Side-chain preferences of a minibinder against a MarR-type protein

The target is a bacterial HTH marR-type domain-containing protein: MKSSSLSDQSDQNSPETDPLTEAAISLLQAANWLNAQISQHLDPLDLTLQQLKILSIIYRSSENKATVNQIKQQMIDPSSNVSRLLNKLMDKGLIEKIRNREDQRVVHIHISKAGIRMMCTGKQAMDQGMSVLGKLDLEELKQLDKLMNKLRA

The starting binder is a helical miniprotein of 89 residues: DDDDEDLEEIVDALEILGQAMPRELLEKIKEIVEDARKGKISKDEAIEKIMEAVKNQKMDPKDKKVIQKALKKHGKKVLSYLFFFYHFF

Predicted starting complex, target first:
């Protein structure tokens, strides 16, 4: 049911003087907006940010390979969605599953040369998407970065 | 840089760098890239340090030449991709 009675009775706040709430909303909206800009530039590559993150995890792992568990542990959402992302990357030839030695329960994921190429073109697309931050000048960008690091320090 | 055919030279170098058998080389390169990101050394200095680290490694001379050629011709791009690969998210 709509909580119209709630909003009607409890609306005593000054609309201008709650900077904590305004900052939180602005931060969420800006993050969603920036993510959408980056994703829009990745779409022509048929690539998502999550897939690009998986490729980078594998590349920086020892010998350009990682287990599925190692990948899951480095993702924000380690749920079953990782398996679907890996399958799509494999269908595109960007990664390979290699069964370890004699123990076929251990599967390593290796990034292919095509996967490394896709990481390079993906970075170029991300740079284009992030260029929307050029609405801020250099000092504003530095201050934004400083504030964001302060929040998570 | 507007030579898109040069991307394959960069990709070849990145493949070898990622697959390098000596872990000491990988850790040294990671450290050099991090120092450049923090501004402790310049981009040109980082490229020279990576080139020196590769020169001193015992690896297939053919692979060594691929990396050194890419660093000489496209060093700033190689460095920018390594930063992206090591520090993405």
């Amino acid at each position: 049911m709509k909580s119209s009675s709630l909003s009607d009775q409890s609306d005593q706040n000054s609309p201008e003087t709650d900077p904590l709430t305004e900052a939180a909303i602005s931060l969420l909206q800006a993050a969603n907006w920036l993510n959408a800009q980056i994703s829009q530039h990745l779409d022509p590559l048929d690539l998502t940010l999550q897939q690009l993150k998986i490729l980078s995890i594998i590349y920086r792992s020892s010998e350009n390979k990682a287990t599925v568990n190692q990948i899951k542990q480095q993702m924000i959402d380690p749920s079953s969605n990782v398996s679907r992302l890996l399958n799509k990357l494999m269908d595109k030839g960007l990664i390979e599953k290699i069964r370890n030695r004699e123990d076929q329960r251990v599967v390593h994921i290796h990034i292919s040369k095509a996967g490394i190429r896709m990481m390079c073109t993906g970075k170029q697309a991300m740079d284009q998407g992030m260029s929307v931050l050029g609405k801020l000048d250099l000092e504003e960008l530095k201050q934004l970065d400083k504030l964001m690091n302060k929040l998570r320090a | 840089d507007d030579d898109d055919e040069d991307l394959e030279e960069i990709v070849d170098a990145l493949e070898i760098l990622g697959q390098a058998m000596p872990r000491e080389l990988l850790e040294k390169i990671k450290e050099i890239v991090e120092d450049a990101r923090k501004g402790k050394i310049s981009k040109d200095e980082a490229i020279e340090k990576i080139m020196e680290a590769v020169k001193n490694q015992k690896m297939d001379p053919k692979d060594k030449k691929v990396i050194q050629k890419a660093l000489k011709k496209h060093g700033k791009k190689v460095l920018s991709y390594l930063f992206f690969f090591y520090h993405f998210f």

The site on the target is mostly helical. Leu49, Leu52, Tyr59, Ile116, Met119, Cys120 and Met126 offer nonpolar surface, accompanied by the basic Lys53, Arg60, Lys113, Arg117 and Lys123 and a polar loop from Ser62 to Asn64. The binder initially meets it with its first and fourth helices and its tail. All structures and binding effects described here are computed, and none is measured. Each variant mutates the best design so far, initially the starting binder, and is judged against it.

The first variant has leucine in place of Glu8, isoleucine in place of Lys30 and tryptophan in place of Phe84, and is predicted to be harmful. Trp84 keeps the old ring's contacts and adds target Met119, but Leu8 cannot form the salt bridge to target Arg117, a loss that may outweigh the added packing.

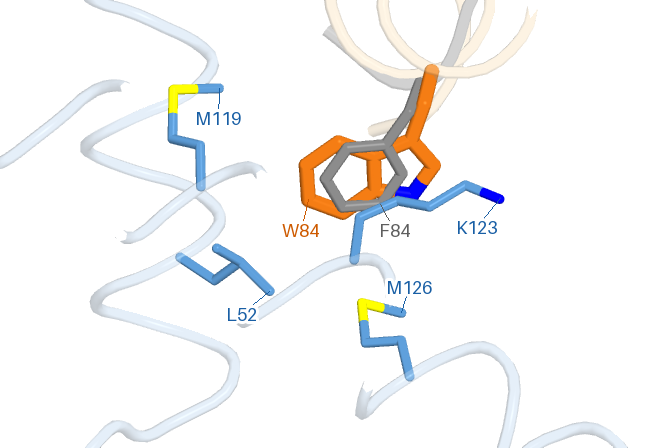
Tryptophan in place of Phe84 near target Leu52, Met119, Lys123 and Met126, with the old side chain gray, the new one orange and target residues blue. In every panel, a dashed line is a polar contact in that particular model; the description keeps to bonds found in a majority of the models.

Glutamine in place of both Leu14 and Arg23, with methionine in place of Phe89, is predicted to be very harmful. Gln14 trades packing against target Ile116 for a hydrogen bond to Tyr59, and Met89 loses target Leu49. The new polar contacts seem a poor substitute for nonpolar ones.

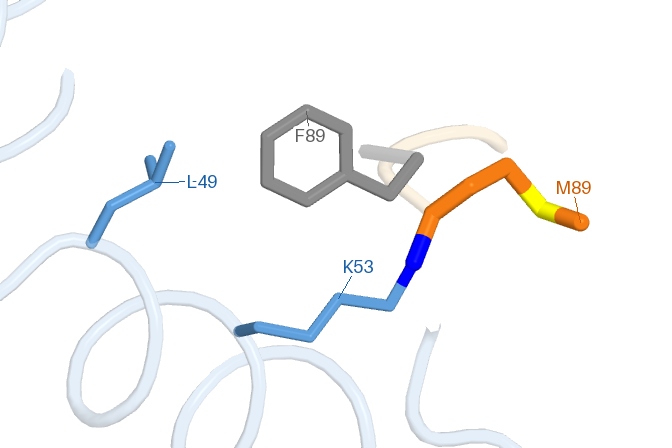
Methionine in place of Phe89, beside target Leu49 and Lys53.

With methionine in place of Glu8 and tyrosine in place of Phe85, the predicted effect is harmful. Tyr85 still lies against target Tyr59 and Met119 and adds a hydrogen bond to the backbone of Cys120. The salt bridge to target Arg117 again disappears, which is a plausible cost.

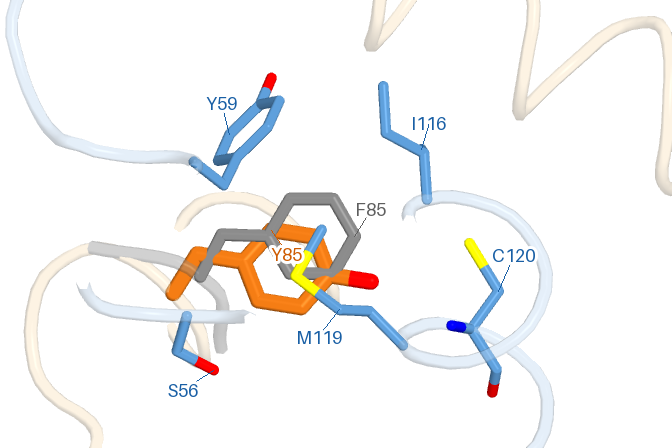
Tyrosine in place of Phe85, among target Tyr59, Met119 and Cys120.

Phenylalanine in place of Leu14 and isoleucine in place of Phe89 are together predicted to be harmful. Residue 14 shifts its packing from target Ile116 to Tyr59, and the shorter Ile89 reaches target Lys53 but not Leu49. Both side chains remain hydrophobic, so shape probably matters too.

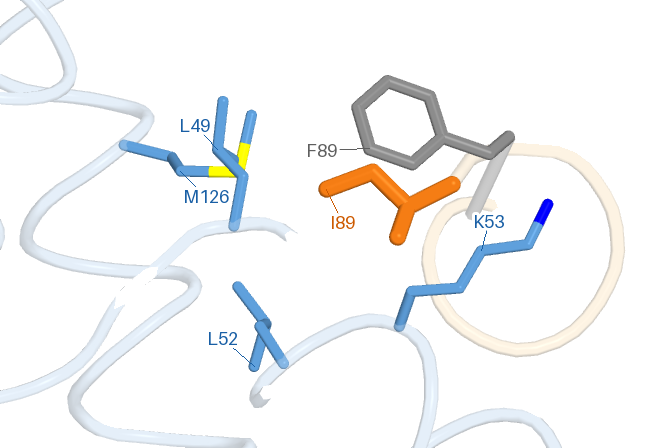
Isoleucine in place of Phe89, with target Leu49, Leu52 and Lys53.

A variant with isoleucine in place of Val11, valine in place of Leu14 and tryptophan in place of Tyr81 is predicted to be very harmful. Residues 11 and 14 both leave target Ile116, and Trp81 lacks the tyrosine's hydrogen bond to target Gln124. Binder Asp12 also loses its salt bridge to target Lys113, suggesting that the first helix sits differently.

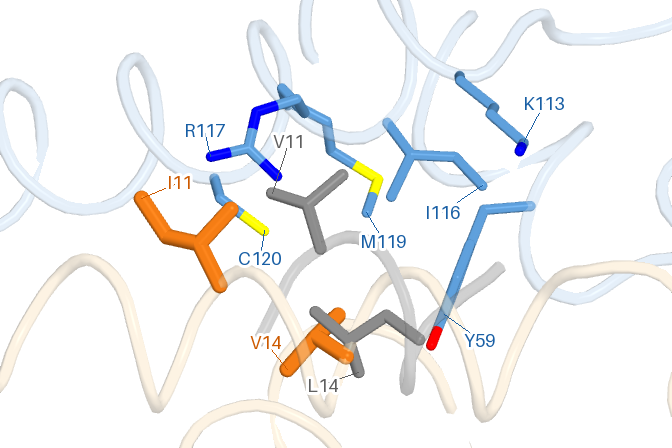
Valine in place of Leu14 and isoleucine in place of Val11, near target Tyr59, Ile116, Arg117 and Cys120.

Leucine in place of Arg23, arginine in place of Lys30 and lysine in place of Phe85 are predicted to be strongly harmful. Neither Leu23 nor Arg30 holds a lasting contact with the target. Lys85 gives up target Met119 and brings a positive charge beside Arg60, probably a poor match for this nonpolar and basic patch.

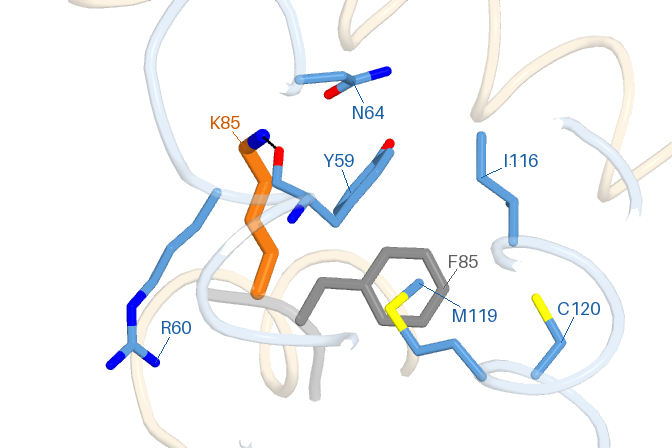
Lysine in place of Phe85, with target Tyr59, Arg60 and Met119.

Combining serine in place of Gly18, leucine in place of Tyr81 and glutamate in place of Tyr86 is predicted to be harmful. Ser18 gains a hydrogen bond to target Asn64, but Leu81 cannot make one to target Gln124. Glu86 loses the ring's packing against target Tyr59 and only grazes Arg60, despite their opposite charges.

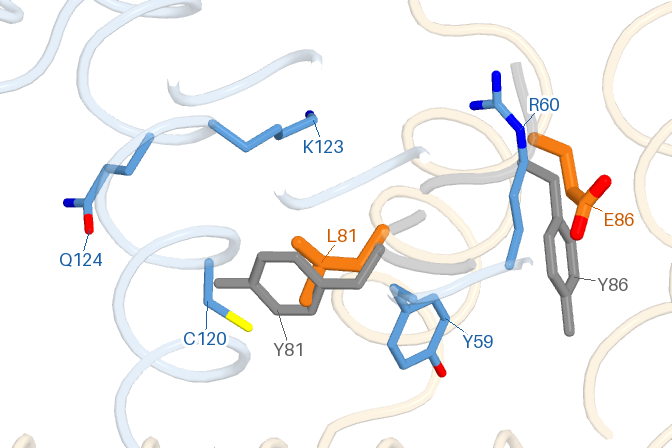
Leucine in place of Tyr81 and glutamate in place of Tyr86, near target Tyr59, Arg60, Lys123 and Gln124.

For histidine in place of Leu14 with tyrosine in place of Phe84, the predicted effect is very harmful. His14 turns from target Ile116 to Tyr59, while Tyr84 leaves target Leu52 for Met130 and a hydrogen bond to Asp127. The new hydrogen bonds may not repay the cost of removing water from these polar groups.

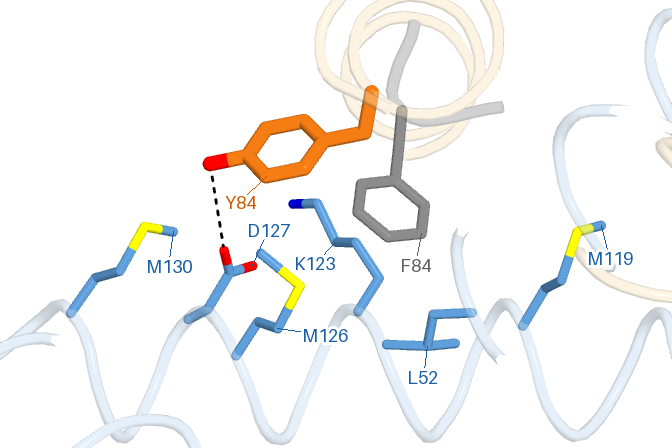
Tyrosine in place of Phe84, among target Leu52, Met126, Asp127 and Met130.

Tyrosine in place of Glu15, aspartate in place of Lys77 and phenylalanine in place of Tyr86 are predicted to be helpful, and all three pass into the best design so far. Tyr15 covers target Ser112 as well as Lys113 and Ile116, Phe86 retains target Tyr59 and Arg60, and Asp77 has no steady partner on the target. Binder Met21 now engages target Tyr59, Ser62 and Glu63. The broader interface may explain the gain, though no single mutation can be credited.

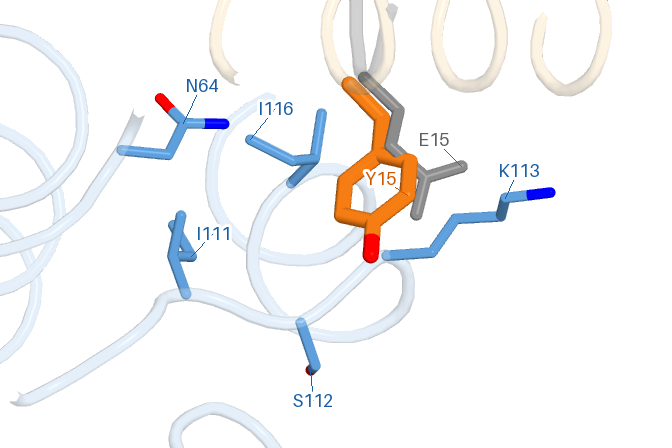
Tyrosine in place of Glu15, beside target Ser112, Lys113 and Ile116.

Valine in place of both Leu26 and Phe88, with tyrosine in place of Phe89, is predicted to be harmless, but brings no clear gain and is not kept. Val26 still meets target Arg60. Tyr89 loses most of the old ring's packing, but Val88 takes over target Leu52 and Lys53, so the tail may compensate by rearranging.

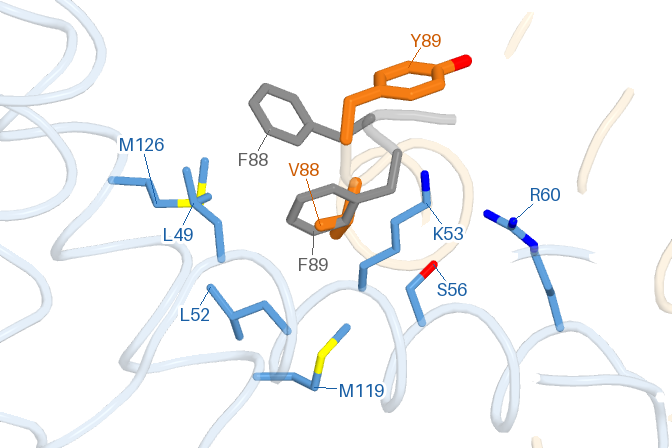
Tyrosine in place of Phe89 and valine in place of Phe88, near target Leu49, Leu52, Lys53 and Ser56.

Putting tryptophan in place of both Val11 and Phe86, and histidine in place of Phe89, is predicted to be harmful. Trp86 keeps the same partners, but Trp11 loses target Lys113 and Ile116, perhaps through its bulk. His89 exchanges its packing for a backbone hydrogen bond to target Lys53.

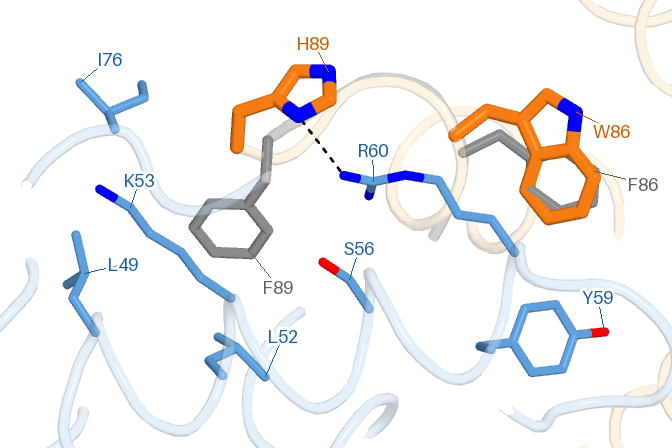
Histidine in place of Phe89 and tryptophan in place of Phe86, with target Leu49, Lys53, Tyr59 and Arg60.

The pairing of methionine in place of Leu7 and asparagine in place of Leu82 is predicted to be very harmful. Met7 gains target Cys120, while Asn82 hydrogen-bonds to target Tyr59 where leucine packed against it. Binder Met21 loses its hold on target Tyr59, Ser62 and Glu63, suggesting that a nonpolar cluster around the tyrosine supports the loop contacts.

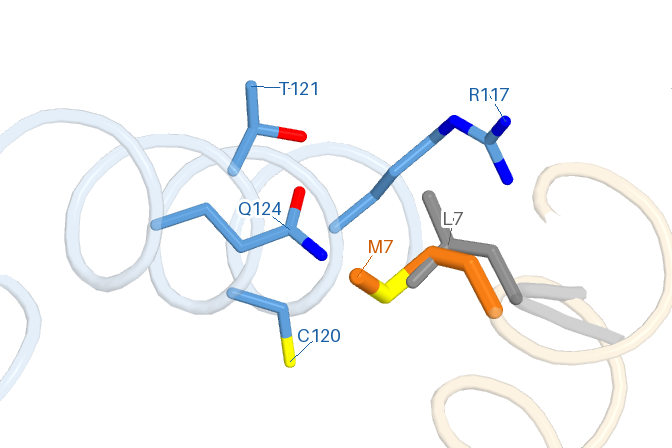
Methionine in place of Leu7, near target Cys120, Thr121 and Gln124.

Leucine in place of Gly18 with tryptophan in place of Tyr81 is predicted to be strongly harmful. Leu18 packs against target Tyr59 and Asn64 but forfeits glycine's backbone hydrogen bond to the latter, and may crowd binder Met21 off the tyrosine. Trp81 touches target Gln124 without a hydrogen bond.

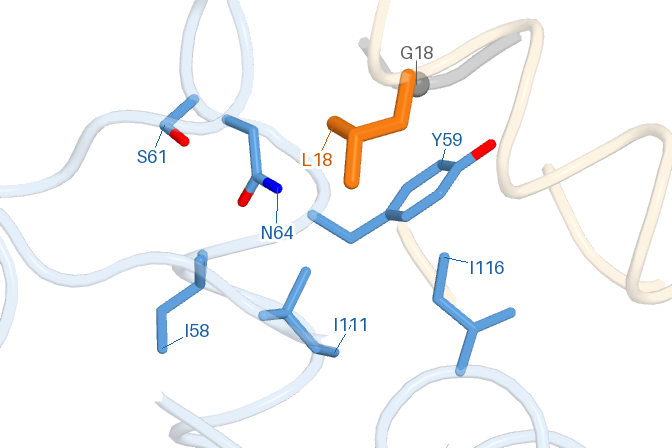
Leucine in place of Gly18, beside target Tyr59 and Asn64.

With tyrosine in place of Asp12, aspartate in place of Leu17 and alanine in place of Gly18, the predicted effect is very harmful. The binder cannot be placed reliably, so there are no new contacts to explain the result. Beforehand, Asp12 pairs with target Lys113, Leu17 grazes target Tyr59 and Gly18 bonds to the backbone of target Asn64.

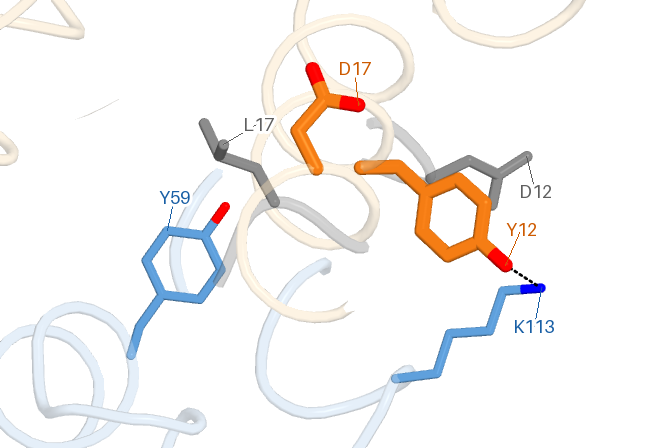
Tyrosine in place of Asp12 and aspartate in place of Leu17, with target Tyr59 and Lys113.

Arginine in place of Glu8 and leucine in place of Val11 are predicted to be harmful. Leu11 swaps target Lys113 for Cys120. Arg8 loses the salt bridge to target Arg117 and finds no other partner, as might be expected of a positive charge facing a basic surface.

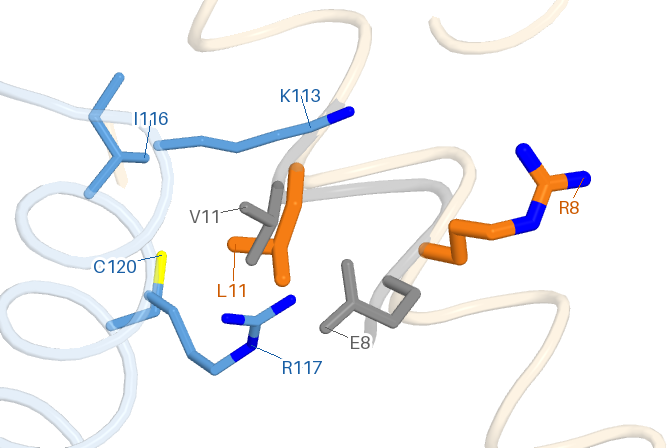
Leucine in place of Val11 and arginine in place of Glu8, near target Lys113, Ile116, Arg117 and Cys120.

A variant with glutamate in place of Gln19 and asparagine in place of Pro22 is predicted to be helpful, and becomes the best design so far. Where Gln19 only brushes the target loop, Glu19 hydrogen-bonds to target Asn64 and His110, while residue 22 remains peripheral. Binder Tyr15 and Gly18 add backbone hydrogen bonds to target Asn64 and Glu63, so a firmer hold on the loop is the likely benefit.

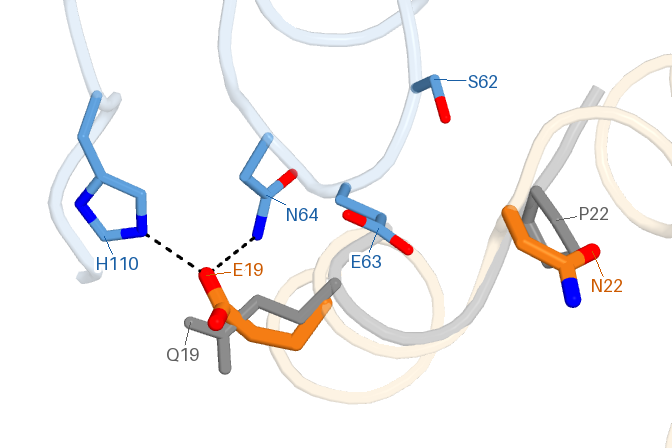
Glutamate in place of Gln19 and asparagine in place of Pro22, with target Ser62, Glu63, Asn64 and His110.

Alanine in place of Leu14, valine in place of Glu19 and isoleucine in place of Leu26 are predicted to be harmful. Val19 cannot reproduce the hydrogen bonds to target Asn64 and His110, and Ile26 keeps target Ser61 but loses Arg60 and Ser62. Backbone bonds to the loop also lapse, consistent with a looser fit.

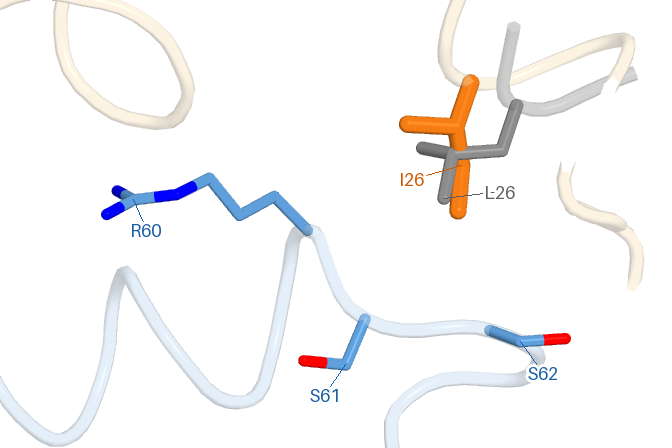
Isoleucine in place of Leu26, beside target Arg60, Ser61 and Ser62.

Methionine in place of Leu7 with alanine in place of Phe85 is predicted to be harmless, leaving the design about level, and is not adopted. Ala85 loses target Tyr59 but keeps Met119. Met7 reaches target Cys120 and binder Leu14 settles against target Tyr59 and Ile116, which may offset the missing ring.

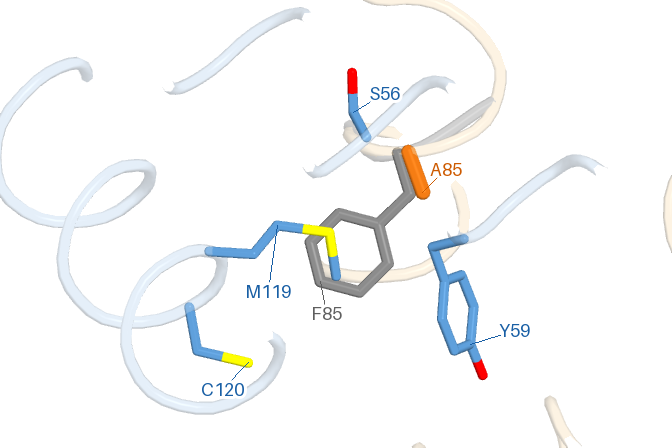
Alanine in place of Phe85, near target Tyr59, Met119 and Cys120.

The best design overall carries Tyr15, Glu19, Asn22, Asp77 and Phe86, and is predicted to bind better than the start. Its sequence is: DDDDEDLEEIVDALYILGEAMNRELLEKIKEIVEDARKGKISKDEAIEKIMEAVKNQKMDPKDKKVIQKALKKHGKDVLSYLFFFFHFF

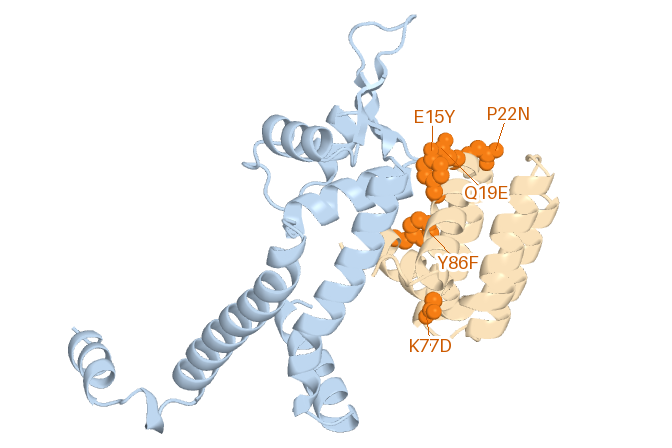
The final complex, with the target pale blue, the binder pale orange and side chains that differ from the start as orange spheres.

Because every variant combines mutations, preferences at single positions are inferences. On the binder's first helix, the predictions favor acidic residues at 8 and 12 opposite target Lys113 and Arg117, a compact valine at 11, leucine at 14 and tyrosine at 15. At the target loop they favor glycine at 18 for close backbone approach and glutamate at 19 to reach target Asn64 and His110, supported by binder Met21 and Leu26.

On the fourth helix and tail, they favor tyrosine at 81 for its hydrogen bond to target Gln124, leucine at 82, and phenylalanine at 84, 86 and 89. Alanine at 85, or valine at 88 with tyrosine at 89, appears tolerable when other contacts compensate. The predictions argue against losing the negative charge at 8, enlarging residues 11 or 18, placing polar side chains at 14 or 82, and introducing charge at 85 or 86.